# A nanobody against lanosterol 14-alpha demethylase

Lanosterol 14-alpha demethylase is a heme enzyme of sterol biosynthesis. The target here comes from an animal and may represent only part of the protein.

Target sequence: MLFGLLLAGQHTSSTTSAWMGFFLARDKTLQEKCYLEQKTVCGEHLPPLTYDQLKDLNLLDRCIKETLRLRPPIMTMMRMAKTPQTVAGYTIPPGHQVCVSPTVNQRLKDSWVERLDFNPDRYLQDNPASGEKFAYVPFGAGRHRCIGENFAYVQIKTIWSTMLRLYEFDLIDGYFPTVNYTTMIHTPENPVIRYKRRSK

Starting nanobody: EVQLVESGGGLVQAGGSLGLSCSASGLTFSNYVMGWYRQAPGKQREFVARITPDGDESYADTVKGRFTISRDNAKNTVYLQMNSLKPEDTAVYYCSSYRVNEPDYWGQGTLVTVSS

Structure prediction before any mutation:
Amino acid sequence: MLFGLLLAGQHTSSTTSAWMGFFLARDKTLQEKCYLEQKTVCGEHLPPLTYDQLKDLNLLDRCIKETLRLRPPIMTMMRMAKTPQTVAGYTIPPGHQVCVSPTVNQRLKDSWVERLDFNPDRYLQDNPASGEKFAYVPFGAGRHRCIGENFAYVQIKTIWSTMLRLYEFDLIDGYFPTVNYTTMIHTPENPVIRYKRRSK
Amino acid sequence: EVQLVESGGGLVQAGGSLGLSCSASGLTFSNYVMGWYRQAPGKQREFVARITPDGDESYADTVKGRFTISRDNAKNTVYLQMNSLKPEDTAVYYCSSYRVNEPDYWGQGTLVTVSS
């Protein structure tokens, strides 16, 4: 069980970190805001972040949330019905598998304004998905939601706070990867990116 | 430890005004979205107003034009100025600071009673 949790969390963190890198490289203004957020939280000279200060990186948190909306790492969530379930007038017998796709829910036209845009500021509003409870489910919902969710956020924040302090990122000639659909994990195909060390 | 402490609640006549404040400690206040929520007896907690780090304000439809949210980052304080109060505004008012992947921080609340 412990190794399974560590492996699942590491896959999510790695995939989401890769996608977030491409989203930030594509939006250089947002990338710079994420860098400057650290100075606001821990000081102009960028001393090491404490755990309490890592929690205060709210723009970076919103970027992670938006990355997970547009590129959830898992395409399909499967559960087995243990009792008869009625959905939209249809009865699902016990023993049948039910599948949900987070990519669909997280892009519904009726729930999301500018649904294909990467916009972390949408989460500054009261109801970013028109109040729909299940519009945002990158890790599942209810009693059986993924227990690795908080671990993934901490890992991704640690990675990207460090990377943004050290480097600037750019797309190579505007290249933004397509999604690799050959597995259950939404990974970027041919993930190449330009980076350079930040001066000073 | 994060603490949000509301003050300014009390009894006021309908049509009157009341100012609430919320003092924050234990967080980088200037980097948080701050908000006000309220809960009337027997009802669910509802959104009242929100202000972003950049100063952008949002209001529930029921309070637009009557309530004004503001912040003072130097004092780590968020304010709610309530004008043209109605008996329907009677509630416990809570200060909040928004978090993305964890429960929001909440104050203890301050009671506002609007008499007819």

The site is mostly helical. It includes target residues E37, T40 and V41, a polar stretch from K55 to K65, and Y123, L124, Y153 and K157, with Q125 and D126 in an adjoining loop. Numbering runs sequentially along each chain and follows no antibody scheme.

All structures and outcomes below are predictions, with no experimental measurement behind them. Each step mutates the template, meaning the best nanobody so far. Mutations are always in the binder, and target residues are identified as such.

## Contacts of the three binding loops

Step 1 makes V100P in CDR3, where valine rests against target D61, R62 and K65. The predicted effect on affinity is strongly detrimental. No reliable pose emerges, perhaps because proline constrains the backbone and removes its amide hydrogen.

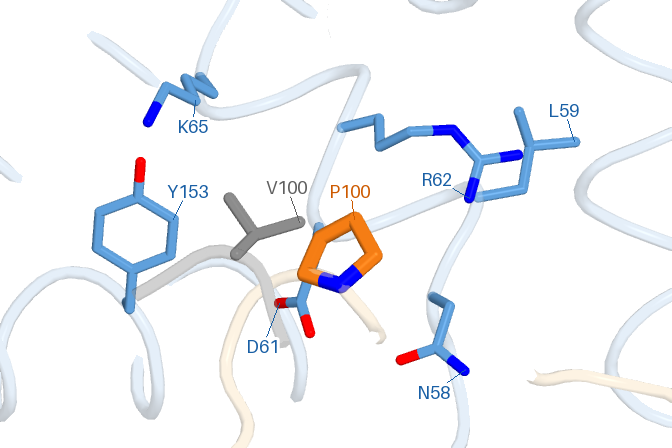
V100P, overlaid on the template pose near target D61, R62 and K65, with the old side chain gray, the new one orange and target residues blue. Here and below, any dashes link polar atoms that lie close in one sampled model; the text counts only contacts that most of the models share.

Step 2 combines Y32W, R50K and R99M. In CDR1, Y32 hydrogen-bonds to target D56 and lies against N58. In CDR2, R50 forms a salt bridge with target D126 and hydrogen-bonds to the backbone of L124 and Q125, while R99 in CDR3 grazes target K55. The change seems to hurt predicted binding badly, leaving no dependable pose. A hydroxyl and two guanidinium groups disappear together, so the blame cannot be apportioned.

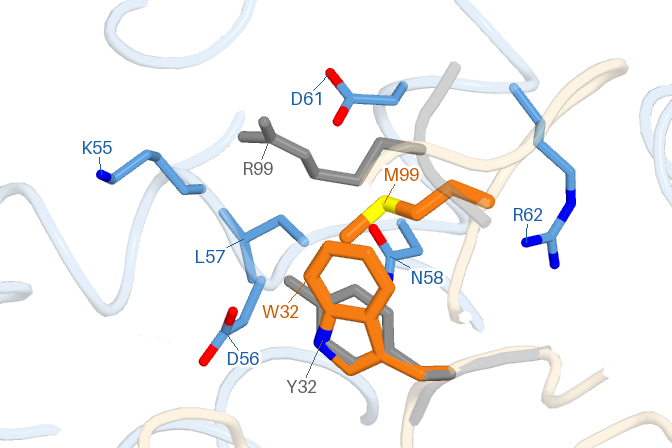
Y32W and R99M, overlaid on the template pose near target K55, D56, N58 and D61.

Step 3 tries N31Q in CDR1. The asparagine hydrogen-bonds to target E37 and the D56 backbone, and through its own backbone to N58. With the template as baseline, the mutation sharply lowers predicted affinity. The complex becomes uncertain although the amide remains, suggesting little room for a longer side chain.

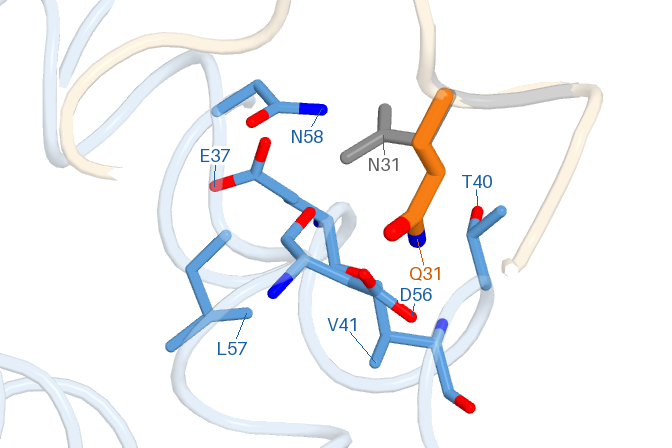
N31Q, overlaid on the template pose near target E37, D56 and N58.

Step 4 makes R50N, replacing the arginine that spans target L124 to D126. Modelled engagement of the target wanes greatly, and no convincing pose is found. Asparagine probably lacks the reach and charge to serve both the target backbone and its carboxylate.

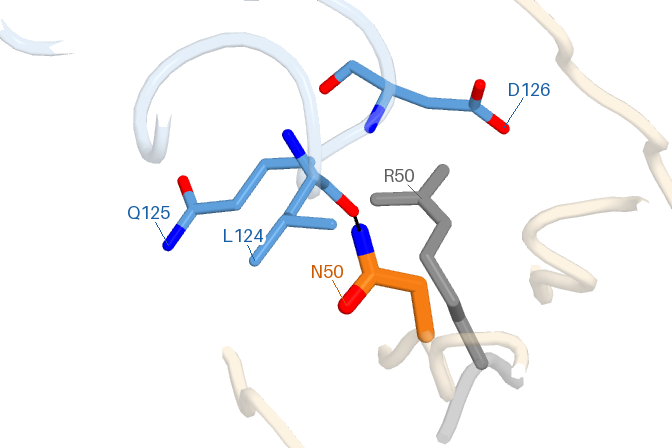
R50N beside target L124, Q125 and D126.

## The margins and the CDR1 face

Step 5 pairs S30D in CDR1 with Y98D in CDR3, whose original residues only brush target T40 and Y123, respectively. The expected effect on affinity is severely detrimental, with no trustworthy pose. Such light contacts do not explain the loss, though added negative charge may be unwelcome near the target's acidic residues.

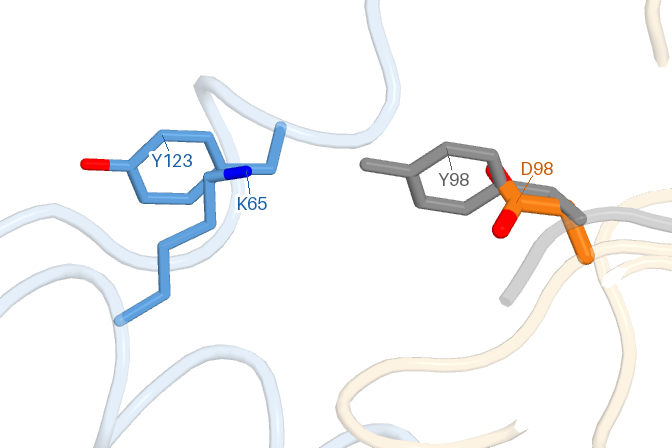
Y98D, overlaid on the template pose near target K65 and Y123.

Step 6 combines N31R, N101H and E102D. N31 bonds to target E37, D56 and N58; in CDR3, N101 touches target E149 and Y153, and E102 has no lasting partner. These changes seem to do great harm to predicted binding. The binder cannot be placed reliably. Arginine may crowd position 31, as glutamine appears to, but its effect is not isolated.

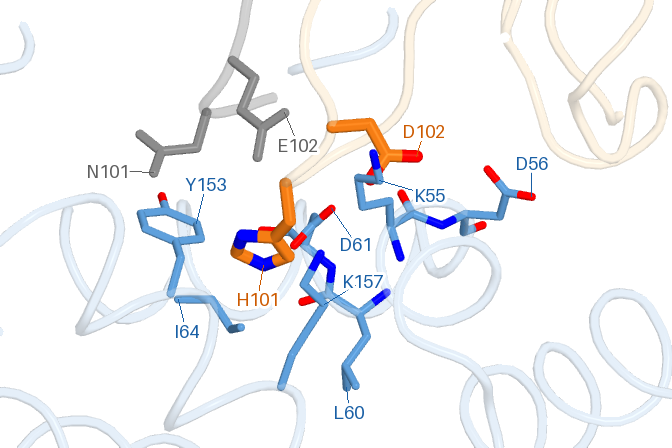
N101H and E102D, overlaid on the template pose near target D61, Y153 and K157.

Step 7 introduces N31D, V33G and D56W. N31 holds the same polar contacts, V33 in CDR1 leans on target L124, and the binder's own D56, in CDR2, makes no regular contact. Relative to the template, predicted affinity falls steeply, and no credible pose remains. Aspartate may repel target E37 and D56, while glycine gives up the side chain facing L124.

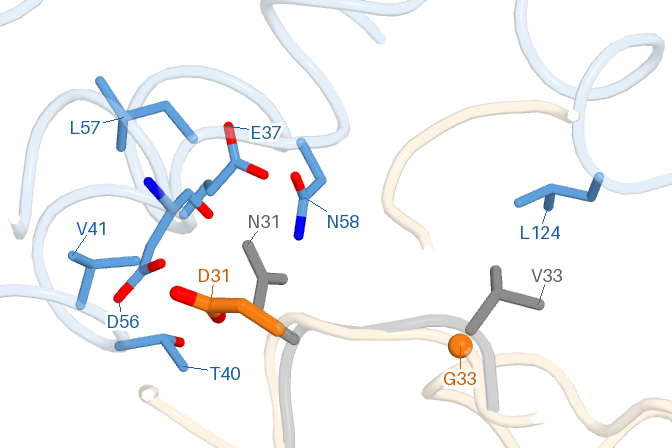
N31D and V33G, overlaid on the template pose near target E37, D56 and L124.

Step 8 combines L27M, N31T and V100L. L27 in CDR1 skims target D56, N31 bonds to target E37, D56 and N58, and V100 meets target D61, R62 and K65. Modelled engagement intensifies, and this variant becomes the template.

The pose shifts, though M27 remains marginal. T31 gives up target E37, keeps the backbone-mediated bonds and adds a side-chain bond to N58. L100 reaches target Y153 and hydrogen-bonds through its backbone to K65. Elsewhere, binder S58 bonds to target D126 and binder R99 to the target K55 backbone. A compact hydroxyl and a longer aliphatic group plausibly seat the loops better, but no mutation can be credited alone.

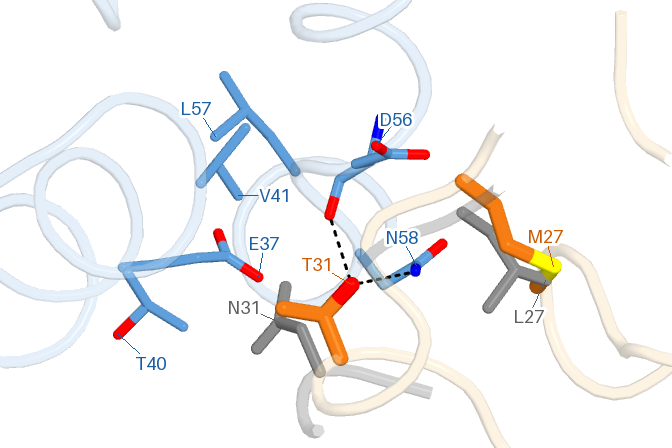
N31T and L27M beside target E37, D56 and N58.

## Threonine 28 and the CDR3 contacts

Step 9 makes T28S and R99S. T28 in CDR1 nestles against target T40 and V41 and hydrogen-bonds to D56. R99 bonds to the target K55 backbone and pairs with D61. The computed effect on affinity is strongly detrimental. S28 retains the bonds to target D56 but loses T40, and S99 loses steady contact altogether. Both the missing methyl group and the missing salt bridge may matter.

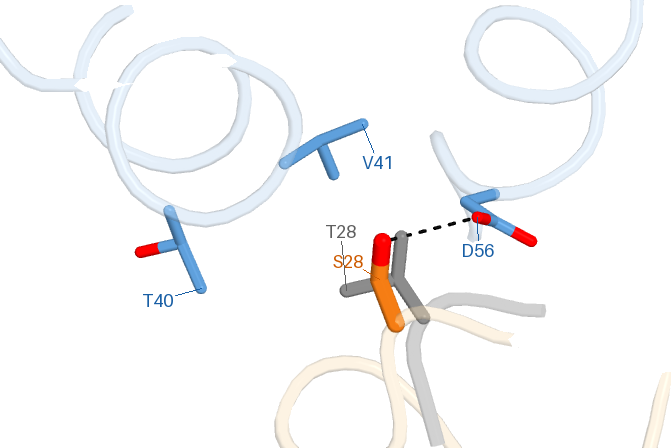
T28S beside target T40, V41 and D56.

Step 10 combines M27L, T28K and R99S, altering a faint contact with target D56 and the same threonine and arginine contacts. The combination seems very damaging to predicted binding and yields no reliable pose. Lysine may fit poorly in threonine's niche, and the bridge to target D61 is again impossible.

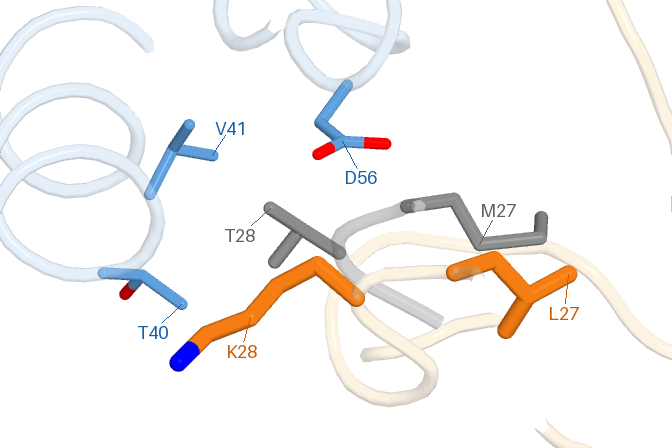
T28K and M27L beside target T40, V41 and D56.

Step 11 makes V33N, S58V and L100F. V33 now only grazes target L124, S58 in CDR2 bonds to target D126, and L100 contacts target D61, K65 and Y153. Against the template, the mutations lower predicted affinity. N33 settles against target L124, but V58 cannot bond to D126. F100 trades target Y153 for R62 and Y123 and loses the backbone bond to K65. The lost hydrogen bonds may outweigh the new packing.

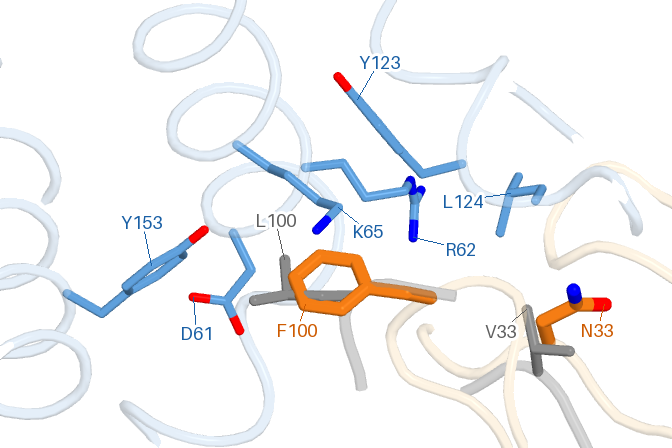
L100F and V33N beside target K65, Y123, L124 and Y153.

## Around target N58 and L124

Step 12 pairs Y32N with Y98V. Y32 hydrogen-bonds to target D56 and the K55 backbone and covers N58, which Y98 just reaches. Predicted engagement wanes drastically, with no dependable pose. Asparagine probably cannot match the reach and flat surface of Y32, although the loss of Y98 may contribute.

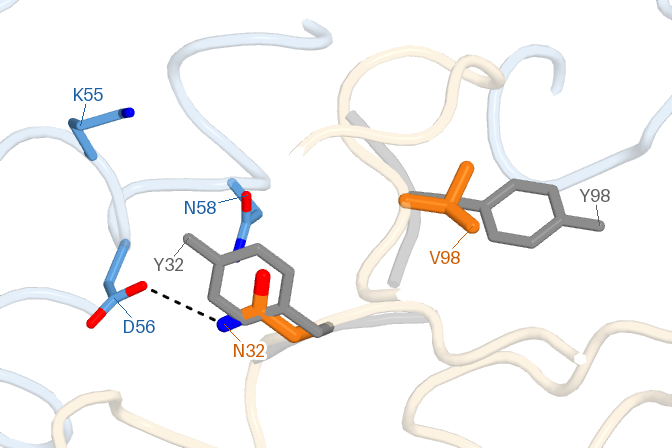
Y32N and Y98V beside target K55, D56 and N58.

Step 13 makes V33E alone, at the faint contact with target L124. The predicted effect on affinity is beneficial, and E33 is carried forward. Glutamate rests against target L124 but forms no salt bridge with the target, and binder R99 loses its bond to the K55 backbone. The contacts do not fully explain the gain.

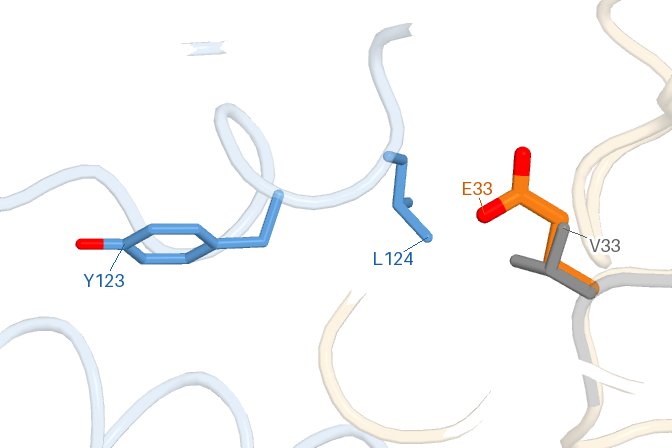
V33E beside target Y123 and L124.

Step 14 combines S58H and R99K. S58 bonds to target D126, while R99 now makes only glancing contact with target N58 and D61. The change seems to help predicted binding, and both mutations enter the template.

H58 keeps the bond to target D126, lies against Q125 and D126, and adds a bond to the L124 backbone. K99 forms a salt bridge with target D61 and bonds to N58 and the K55 backbone, despite the like charge of K157 nearby. Binder R50, T52 and P53 also gain contacts with target L124. Either mutation, or both, may account for the improvement.

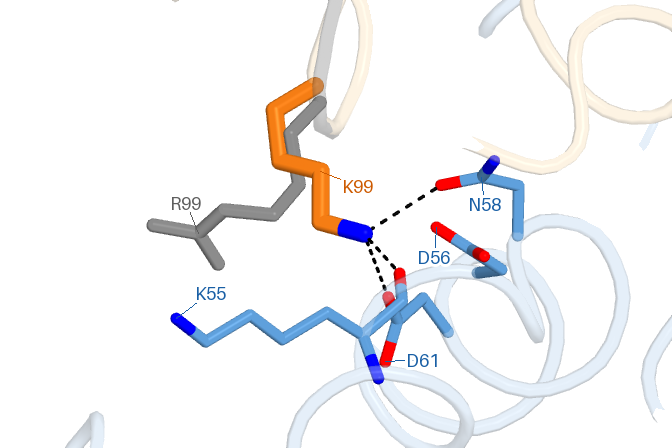
R99K beside target K55, N58 and D61.

## Around target D61 and D56

Step 15 makes S30I and K99E. S30 brushes target T40, and K99 bonds to target K55, N58 and D61. With the template as baseline, predicted affinity drops sharply, and no convincing pose remains. Glutamate would face target D61 with a like charge, a plausible cause, though I30 is not tested separately.

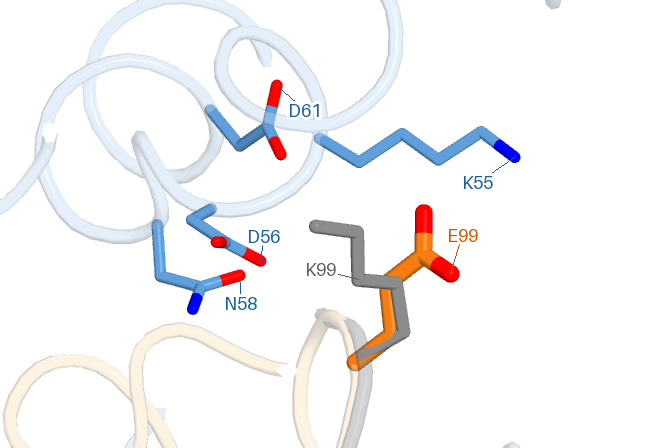
K99E, overlaid on the template pose near target K55, N58 and D61.

Step 16 combines M27H, T28H and T31R. M27 skims target D56, T28 holds target T40, V41 and D56, and T31 bonds to target D56 and N58. Modelled engagement wanes greatly. The pose shifts, neither histidine keeps a steady contact, and R31 only grazes the surface. Y32 loses its hydrogen bonds, and a new bridge from E33 to target R62 does not compensate. The larger side chains probably push CDR1 out of place.

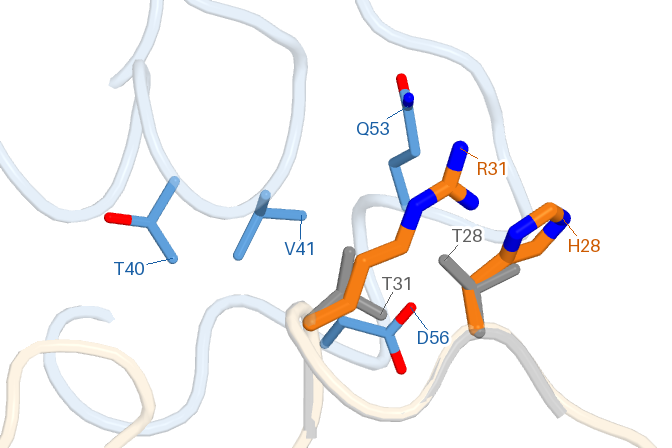
T31R and T28H near target T40, V41, Q53 and D56, with the template overlaid on the new pose.

## The assembled interface

The best design is that of step 14, carrying L27M, N31T, V33E, S58H, R99K and V100L. Its interface is modelled with confidence, and its predicted binding is far better than that of the starting nanobody.

Final nanobody: EVQLVESGGGLVQAGGSLGLSCSASGMTFSTYEMGWYRQAPGKQREFVARITPDGDEHYADTVKGRFTISRDNAKNTVYLQMNSLKPEDTAVYYCSSYKLNEPDYWGQGTLVTVSS

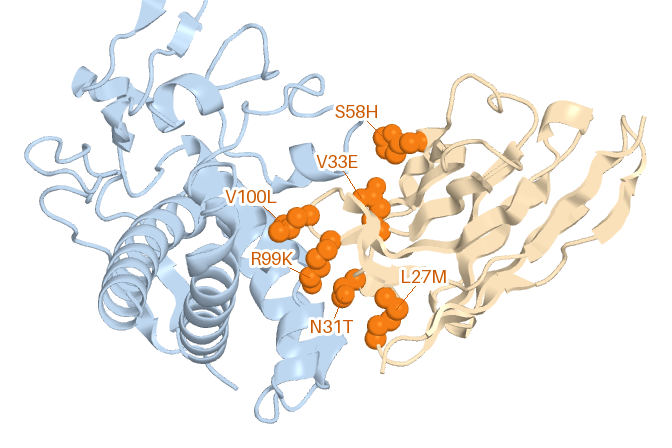
The final complex, with the target pale blue, the binder pale orange and side chains that differ from the start as orange spheres.

The predictions favor compact threonines at binder positions 28 and 31 and tyrosine at 32, all gathered around target D56. In CDR3, they favor a positive charge at 99, facing target D61, and leucine at 100, against target K65 and Y153. Along target L124 to D126, they favor arginine at 50, a hydrogen-bonding side chain such as histidine at 58, and glutamate at 33.

They disfavor proline at 100, glutamine at 31 and asparagine at 50, each tested alone. Combined mutations also argue, less directly, against bulky residues at 28 and 31, replacing either tyrosine at 32 or 98, and removing or reversing the charge at 99.